Nanobody mutations against a Microgenomates endonuclease

The target is an endonuclease from the Microgenomates group, possibly a single domain of it: MFYTYILIGVKCPKTYVGHTNDWERRLLKHNSGYGVFTKRYGPWKIIHKEEFLTEKESIKREKYFKSAAGRRWMKKNLFENARVAER

The starting binder is a nanobody, numbered sequentially rather than by an antibody scheme: QVQLVESGGGLVQAGDSLTLSCAASGRTSSTVAMGWFRQHPGKEREFVASIIWRLGITYYADSVKGRFTISRDDVKNMVYLQMNSLKPEDTAVYYCAATEGMDGYDDPNKYDYWGQGTQVTVSS

Folding the sequences together gives this model.
Amino acid sequence: MFYTYILIGVKCPKTYVGHTNDWERRLLKHNSGYGVFTKRYGPWKIIHKEEFLTEKESIKREKYFKSAAGRRWMKKNLFENARVAER
Amino acid sequence: QVQLVESGGGLVQAGDSLTLSCAASGRTSSTVAMGWFRQHPGKEREFVASIIWRLGITYYADSVKGRFTISRDDVKNMVYLQMNSLKPEDTAVYYCAATEGMDGYDDPNKYDYWGQGTQVTVSS
């Protein structure tokens, strides 16, 4: 299984979008200060996660969330009166 | 469209507590976050605290962490700032603000709607 995920900073008002094949290990790395951006603005809380059968699909969804259209989707579905169930 | 009215300011002694309230009449689903900012005489507005309405996630300026708590009441469309262990340095006009933006919750330039402000004066 592959995952596309969205994090929000607990101390800093930042969002982070990524993909992984091991969600639990990846979250630990972000919160332990691994990586330049995620160390600088951590710790992090998950606000959205989606599953995919292939890495290619998870990467495509990650690129979408990083686009202007994807940011509009996140606002409507995660921050406003969104009806999106967590995946 | 959203109208913000602050209340609860006043004169208190150092070490005292005070609760500010913000009535957010006309708040809509497009309001993402609300926050408190303050302005010292002759200074720019500075960030105090913010809350993402739907998620309940809160952010604080370093100078108020551990002393101030932001909260909201979804039913009453109210935002509160509980201020404990007040210091003379906390003396300022406090503003409630709201944004439809998804980032920059600590940046006054990202907020679209502002209240009139309420004075907080902390004497030594």

All structures and outcomes here are computed rather than measured, with each change in binding reflecting how a structure prediction rates the variant's interface.

Trial 1 makes I57M+D103E+G104N, which ranks higher than the starting design. In CDR2, M57 shifts from the target's I8 to V10. In CDR3, D103 has no lasting contact, whereas the longer E103 forms a salt bridge with target R71 and a hydrogen bond to T15. G104 only grazes target P13, but N104 makes a backbone-to-backbone hydrogen bond with it and another hydrogen bond to K14. These polar links plausibly anchor CDR3, though no mutation can be credited separately. The variant becomes the incumbent.

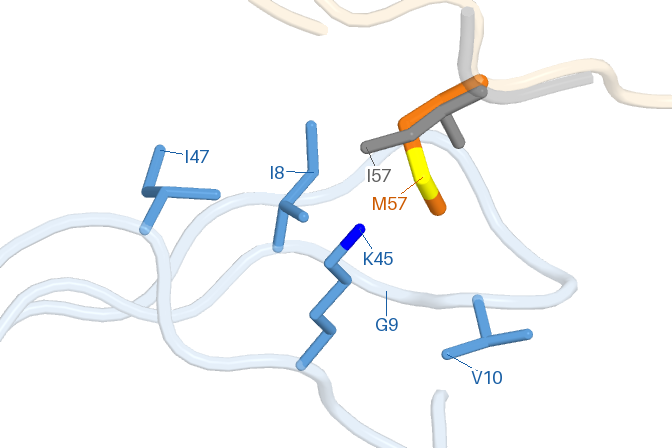
I57M beside target I8, V10 and I47, with the old side chain gray, the new one orange and target residues blue. In every panel, a dashed line is a polar contact in that particular model; the text follows the consensus of the predictions, so the two can differ.

Trial 2 tries I52L in CDR2 and ranks level with the incumbent. I52 rests against the target's hydrophobic I8 and F79, while leucine only brushes them. Binder M57 picks up I8, which may compensate. The incumbent stays.

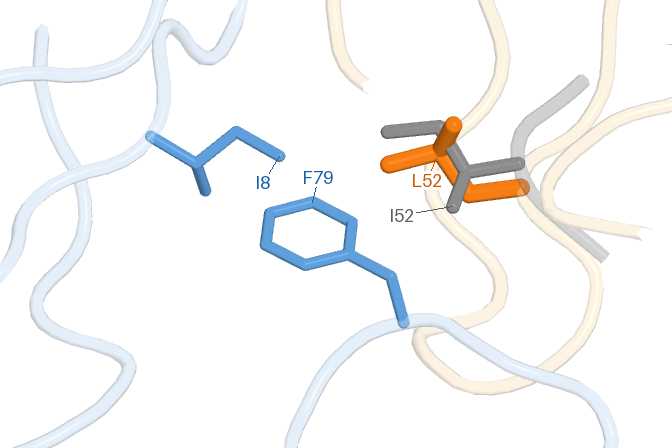
I52L with target I8 and F79.

In trial 3, S29D+E103R comes out behind in the prediction. In CDR1, D29 turns a glancing contact into a backbone hydrogen bond with target N81. R103, however, puts a positive charge beside target R71 where the salt bridge was, and binder N104 loses its backbone bond to P13. Charge repulsion is the likelier cause, and neither mutation is kept.

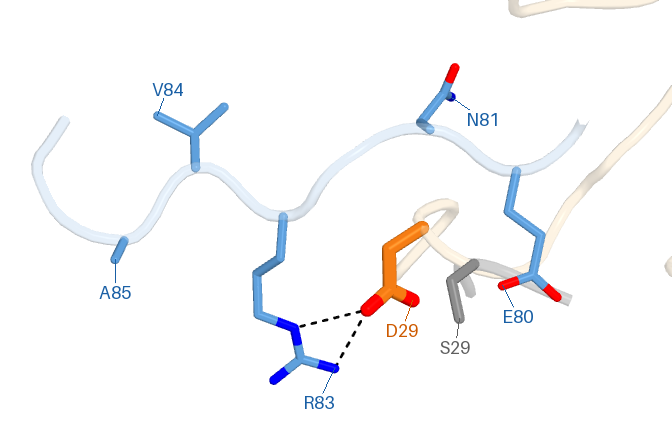
S29D near target E80, N81 and V84.

Trial 4, S30E+R54N+Y59H, ranks lower. E30 gains a backbone hydrogen bond to target K75. In CDR2, R54 bonds to the target backbone at N77 and E80 and lies along L78 and F79; the shorter N54 bonds at F79 and E80 and touches A82. Y59, also in CDR2, bonds to the backbone of target G9 and covers the V10 to P13 loop. Histidine keeps that bond and adds one to C12, but gives up V10. The cost cannot be assigned from this trial alone, and all three are dropped.

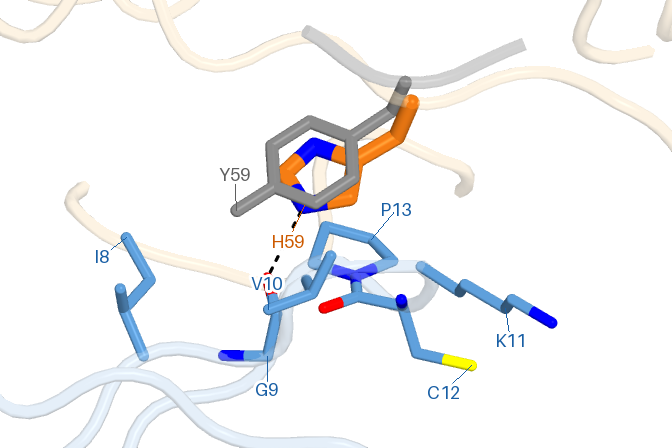
Y59H against target G9, V10, K11, C12 and P13.

Trial 5 pairs S30T+I52L, and the ranking is essentially unchanged. T30 settles against target E80, which serine hardly reaches, while L52 holds I8 but lets go of F79. Either the changes offset each other or neither matters much. The incumbent remains.

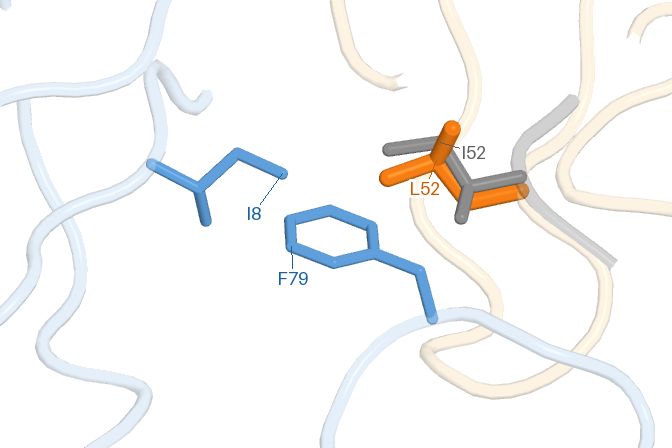
I52L next to target I8 and F79.

With S29G+Y59G, trial 6 falls behind the incumbent. Binder position 29 only skims the target with either residue. Removing the tyrosine ring erases the bond to target G9 and all steady contact with V10 to P13, and binder D106 slips off P13 too. The uncovered loop probably explains the drop, and the pair is discarded.

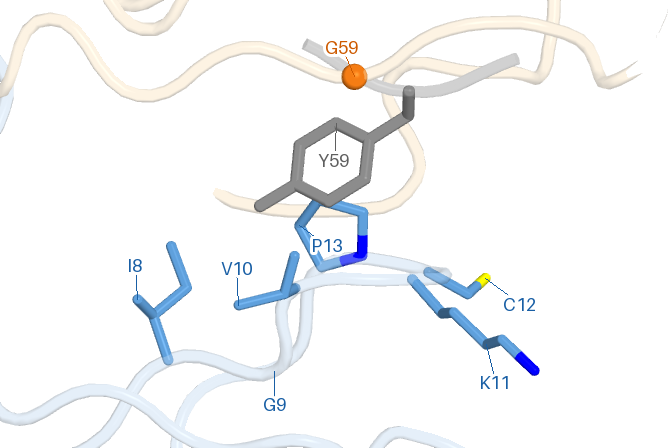
Y59G and the target stretch from I8 to P13.

Trial 7 tests S29A+Y59H, which also ranks lower. A29 is as peripheral as the serine it replaces. H59 bonds to the target backbone at G9 and V10, but of the four loop residues the tyrosine covers, it lies against only K11. Suspicion falls on position 59, and neither mutation carries forward.

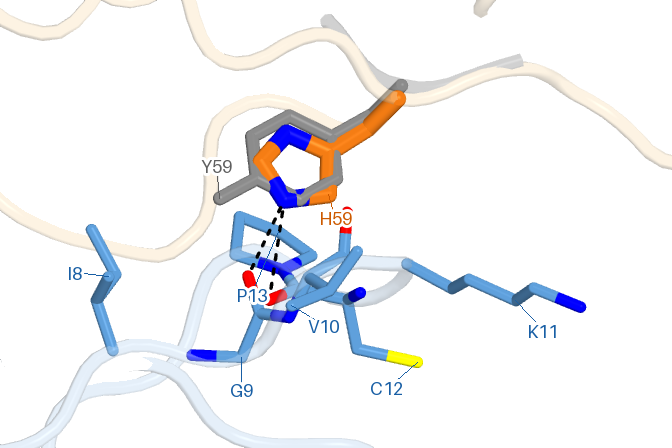
Y59H facing target G9, V10 and K11.

Trial 8 makes Y59H alone, and it comes out behind in the prediction. Histidine bonds to the target backbone at G9 and C12 and still meets K11 through P13, but it misses V10, and binder D106 loses P13. This mutation is therefore enough to lower the ranking, and could account for trials 4 and 7. An extra hydrogen bond apparently does not make up for a smaller, more polar ring. Y59 stays.

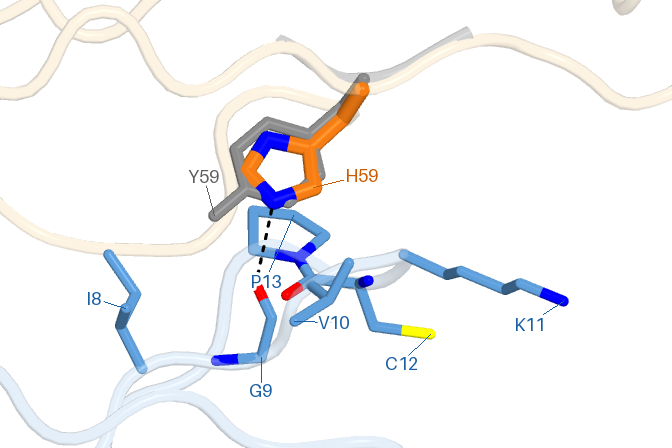
Y59H with target G9 through P13.

Trial 9 combines T28Y+L55V+Y59H and ranks far lower. The prediction cannot place this binder reliably, so there are no new contacts to read. In the incumbent, CDR1's T28 grazes target V84 and CDR2's L55 leans on F79. The drop exceeds that of Y59H alone, suggesting that the bulky Y28, the shorter V55 or both add to the cost. The set is rejected.

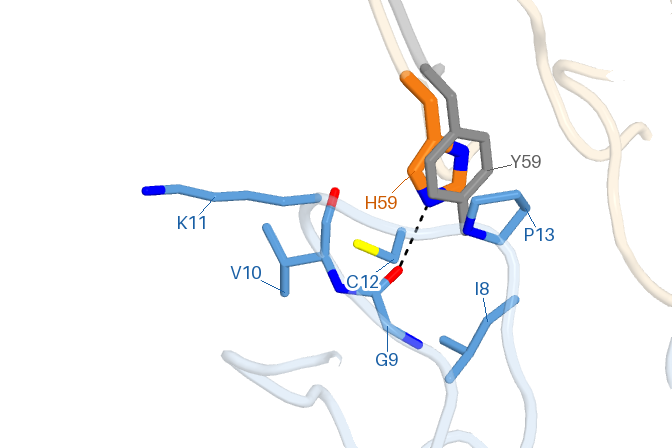
Y59H and target residues I8 to P13.

For trial 10, R54D+L55I+E100M ranks about even with the incumbent. D54 trades arginine's backbone bonds to target N77 and E80 for a salt bridge with R83. I55 keeps target F79 and adds A82. In CDR3, M100 loses the salt bridge to target K75 but retains the backbone hydrogen bond to it. Neither original charge seems indispensable, although gains may be masking losses. Nothing is adopted.

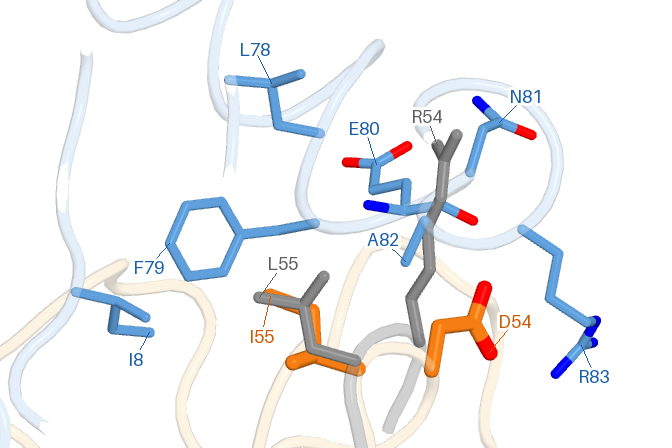
R54D and L55I near target F79, E80, A82 and R83.

Trial 11 makes M102I in CDR3, which comes out ahead in the prediction. Both side chains sit against the same helical patch of the target: R71, M74, K75 and F79. The one new interaction is from binder E103 to the backbone of T15, so contacts explain little. Isoleucine is branched and less flexible than methionine, and may steady the loop while covering the same largely nonpolar surface. This variant is the new incumbent.

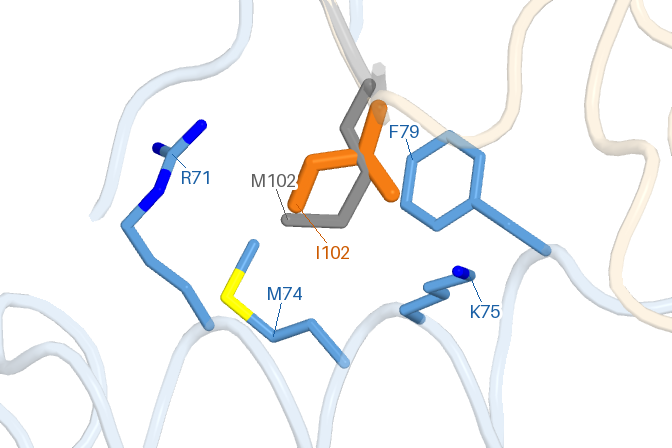
M102I among target R71, M74, K75 and F79.

Trial 12, V32N+E100P+N104F, lands far behind. In CDR1, V32 lies against target K75 and F79; the polar N32 leaves K75 for E80 and N81, and neighboring binder residues gain contacts there too. P100 loses both the salt bridge and the backbone bond to K75, the latter perhaps because proline has no amide hydrogen and constrains the chain. F104 forfeits the bonds to target P13 and K14, and binder I102 loses R71. The CDR1 gains seem unable to offset a loosened CDR3, and none of the mutations is retained.

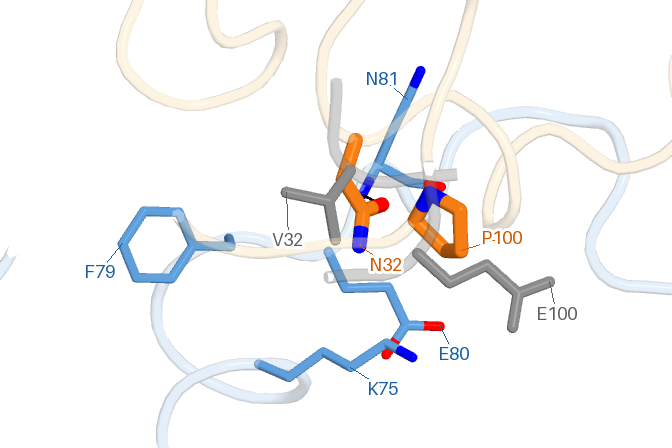
V32N and E100P beside target K75, F79, E80 and N81.

Trial 13 tries R54N+Y105W+D106S and ranks neither higher nor lower. N54 again bonds to the target backbone at F79 and E80, giving up arginine's contact along L78 and F79. In CDR3, W105 spreads from target P13 onto I8, T15 and F79, while S106 nearly loses P13. Binder E103 also drops its bond to the T15 backbone. The larger ring brings no net gain in this combination, so the incumbent holds.

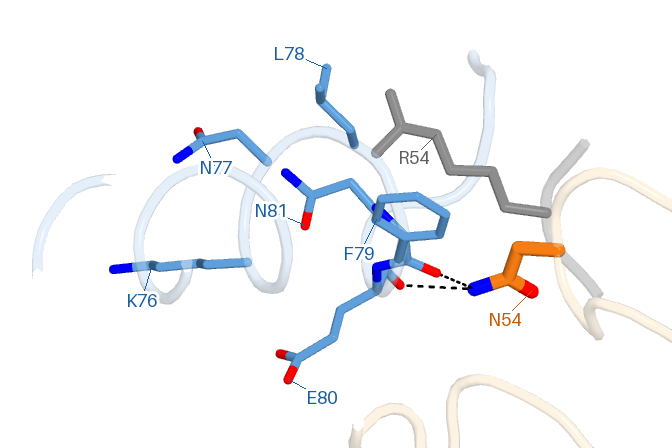
R54N along target N77, L78, F79 and E80.

In trial 14, I52T+W53V ranks higher. T52 gives up isoleucine's contact with target F79, while V53 reaches N81, where tryptophan has no stable contact. Binder M57 gains I8, and I102 gains a backbone hydrogen bond to T15 as E103 loses one of its bonds to that residue. Smaller side chains may let CDR2 seat better, but the contacts do not settle the reason or separate the two mutations. Both join the incumbent.

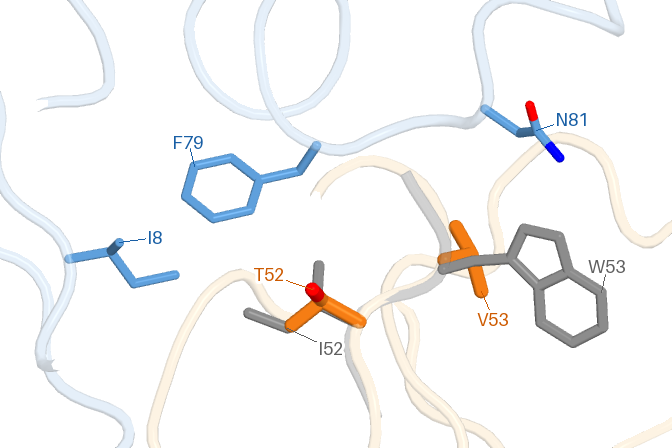
W53V and I52T with target I8, F79 and N81.

Trial 15 introduces S29M+M57K+E103K and comes out far behind, with no dependable placement on the target. S29 is marginal in the incumbent, but M57 covers the target's hydrophobic I8 and V10, and E103 pairs with R71. Lysines would put charge on the first patch and repel the arginine at the second, echoing E103R. These explanations remain inferences, and the variant is set aside.

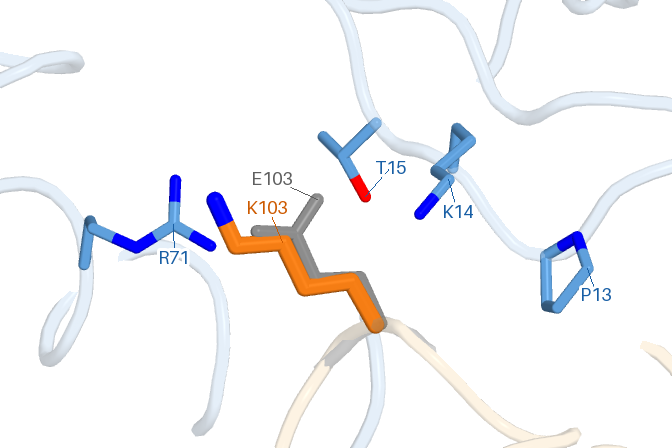
E103K, laid onto the incumbent's pose, near target K14, T15 and R71.

Trial 16, Y59F+E100W+E103I, ranks far lower, and the binder's position is again uncertain. Phenylalanine lacks the hydroxyl with which Y59 can bond to target G9, and the other two mutations remove the acids that pair with target K75 and R71. Since E100M is tolerated in trial 10, the K75 salt bridge alone is an unlikely explanation, though tryptophan's bulk could matter. The incumbent is kept.

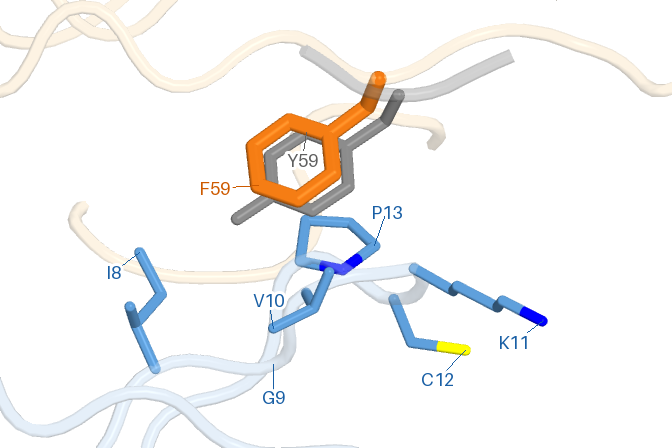
Y59F with the target's I8 to P13 segment.

Trial 17 makes Y59E+Y105M, which falls far behind in the prediction. E59 touches only target C12 and P13, losing G9, V10 and K11. M105 keeps P13 and adds F79. Elsewhere, binder L55 leaves target I47, and I102 and E103 lose hydrogen bonds to T15. Loss of Y59 fits the earlier pattern, though Y105M may contribute. Both are dropped.

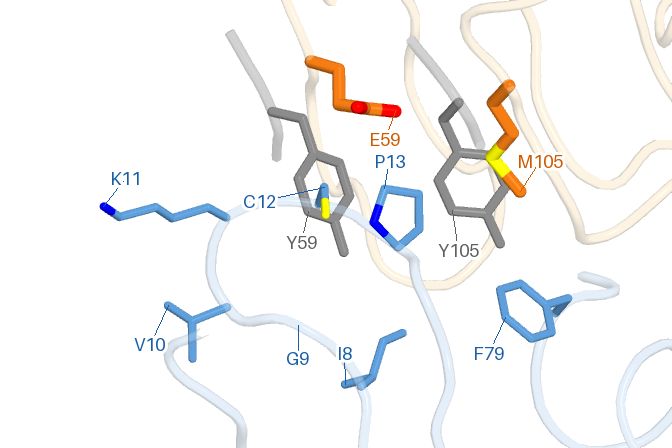
Y59E and Y105M near target C12, P13 and F79.

In trial 18, V53T+M57H ranks lower than the incumbent. T53 barely reaches target N81, which valine contacts steadily. H57 keeps I8 but exchanges V10 for K45, and binder L55 loses I47. Both mutations add polarity, and the thinner hydrophobic contact may be the cause. Neither is kept.

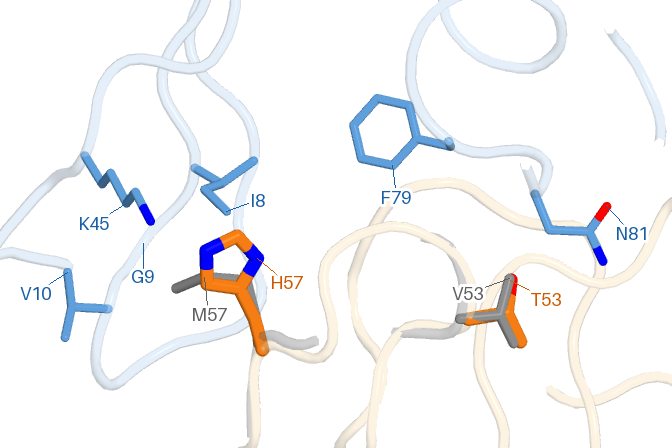
M57H and V53T with target I8, V10, K45 and N81.

The best design is the trial 14 variant, carrying I52T+W53V+I57M+M102I+D103E+G104N. It ranks far higher than the start, and its predicted interface is moderately confident.

Its sequence is: QVQLVESGGGLVQAGDSLTLSCAASGRTSSTVAMGWFRQHPGKEREFVASITVRLGMTYYADSVKGRFTISRDDVKNMVYLQMNSLKPEDTAVYYCAATEGIENYDDPNKYDYWGQGTQVTVSS

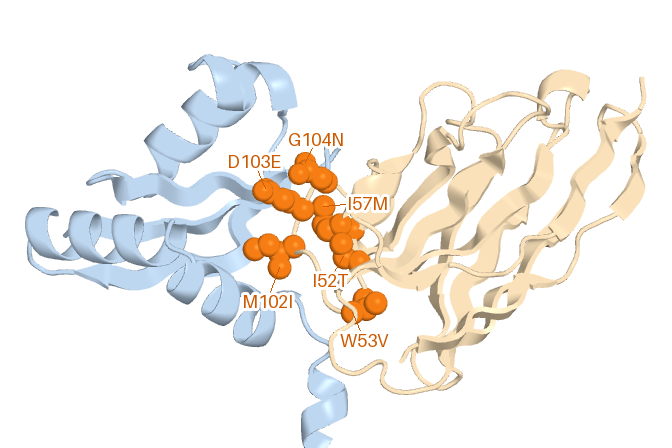
The final complex, with the target pale blue, the binder pale orange and side chains that differ from the start as orange spheres.

Against this target, the predictions favor tyrosine at binder position 59, bonding to the G9 backbone and covering V10 to P13. In CDR3 they favor isoleucine at 102 against the target's R71, M74, K75 and F79, glutamate at 103 reaching R71 and T15, and asparagine at 104 bonding to P13 and K14. The clearest evidence is for Y59 and I102, each tested by a single mutation; the rest comes from combinations.

Around that core, the favored design keeps nonpolar binder residues: V32 on the target's K75 and F79, V53 on N81, L55 on I47, and M57 on I8 and V10. The backbone bond from binder position 100 to K75 seems more important than its charge. Binder Y105 and D106 flank target P13, and framework D74 pairs with target R83, although it is never varied. Binder positions 30, 52 and 54 appear more forgiving. The predictions argue against replacing Y59 or placing a positive charge at 103 beside R71 and, less firmly, against polar or charged residues at 57 and proline or tryptophan at 100.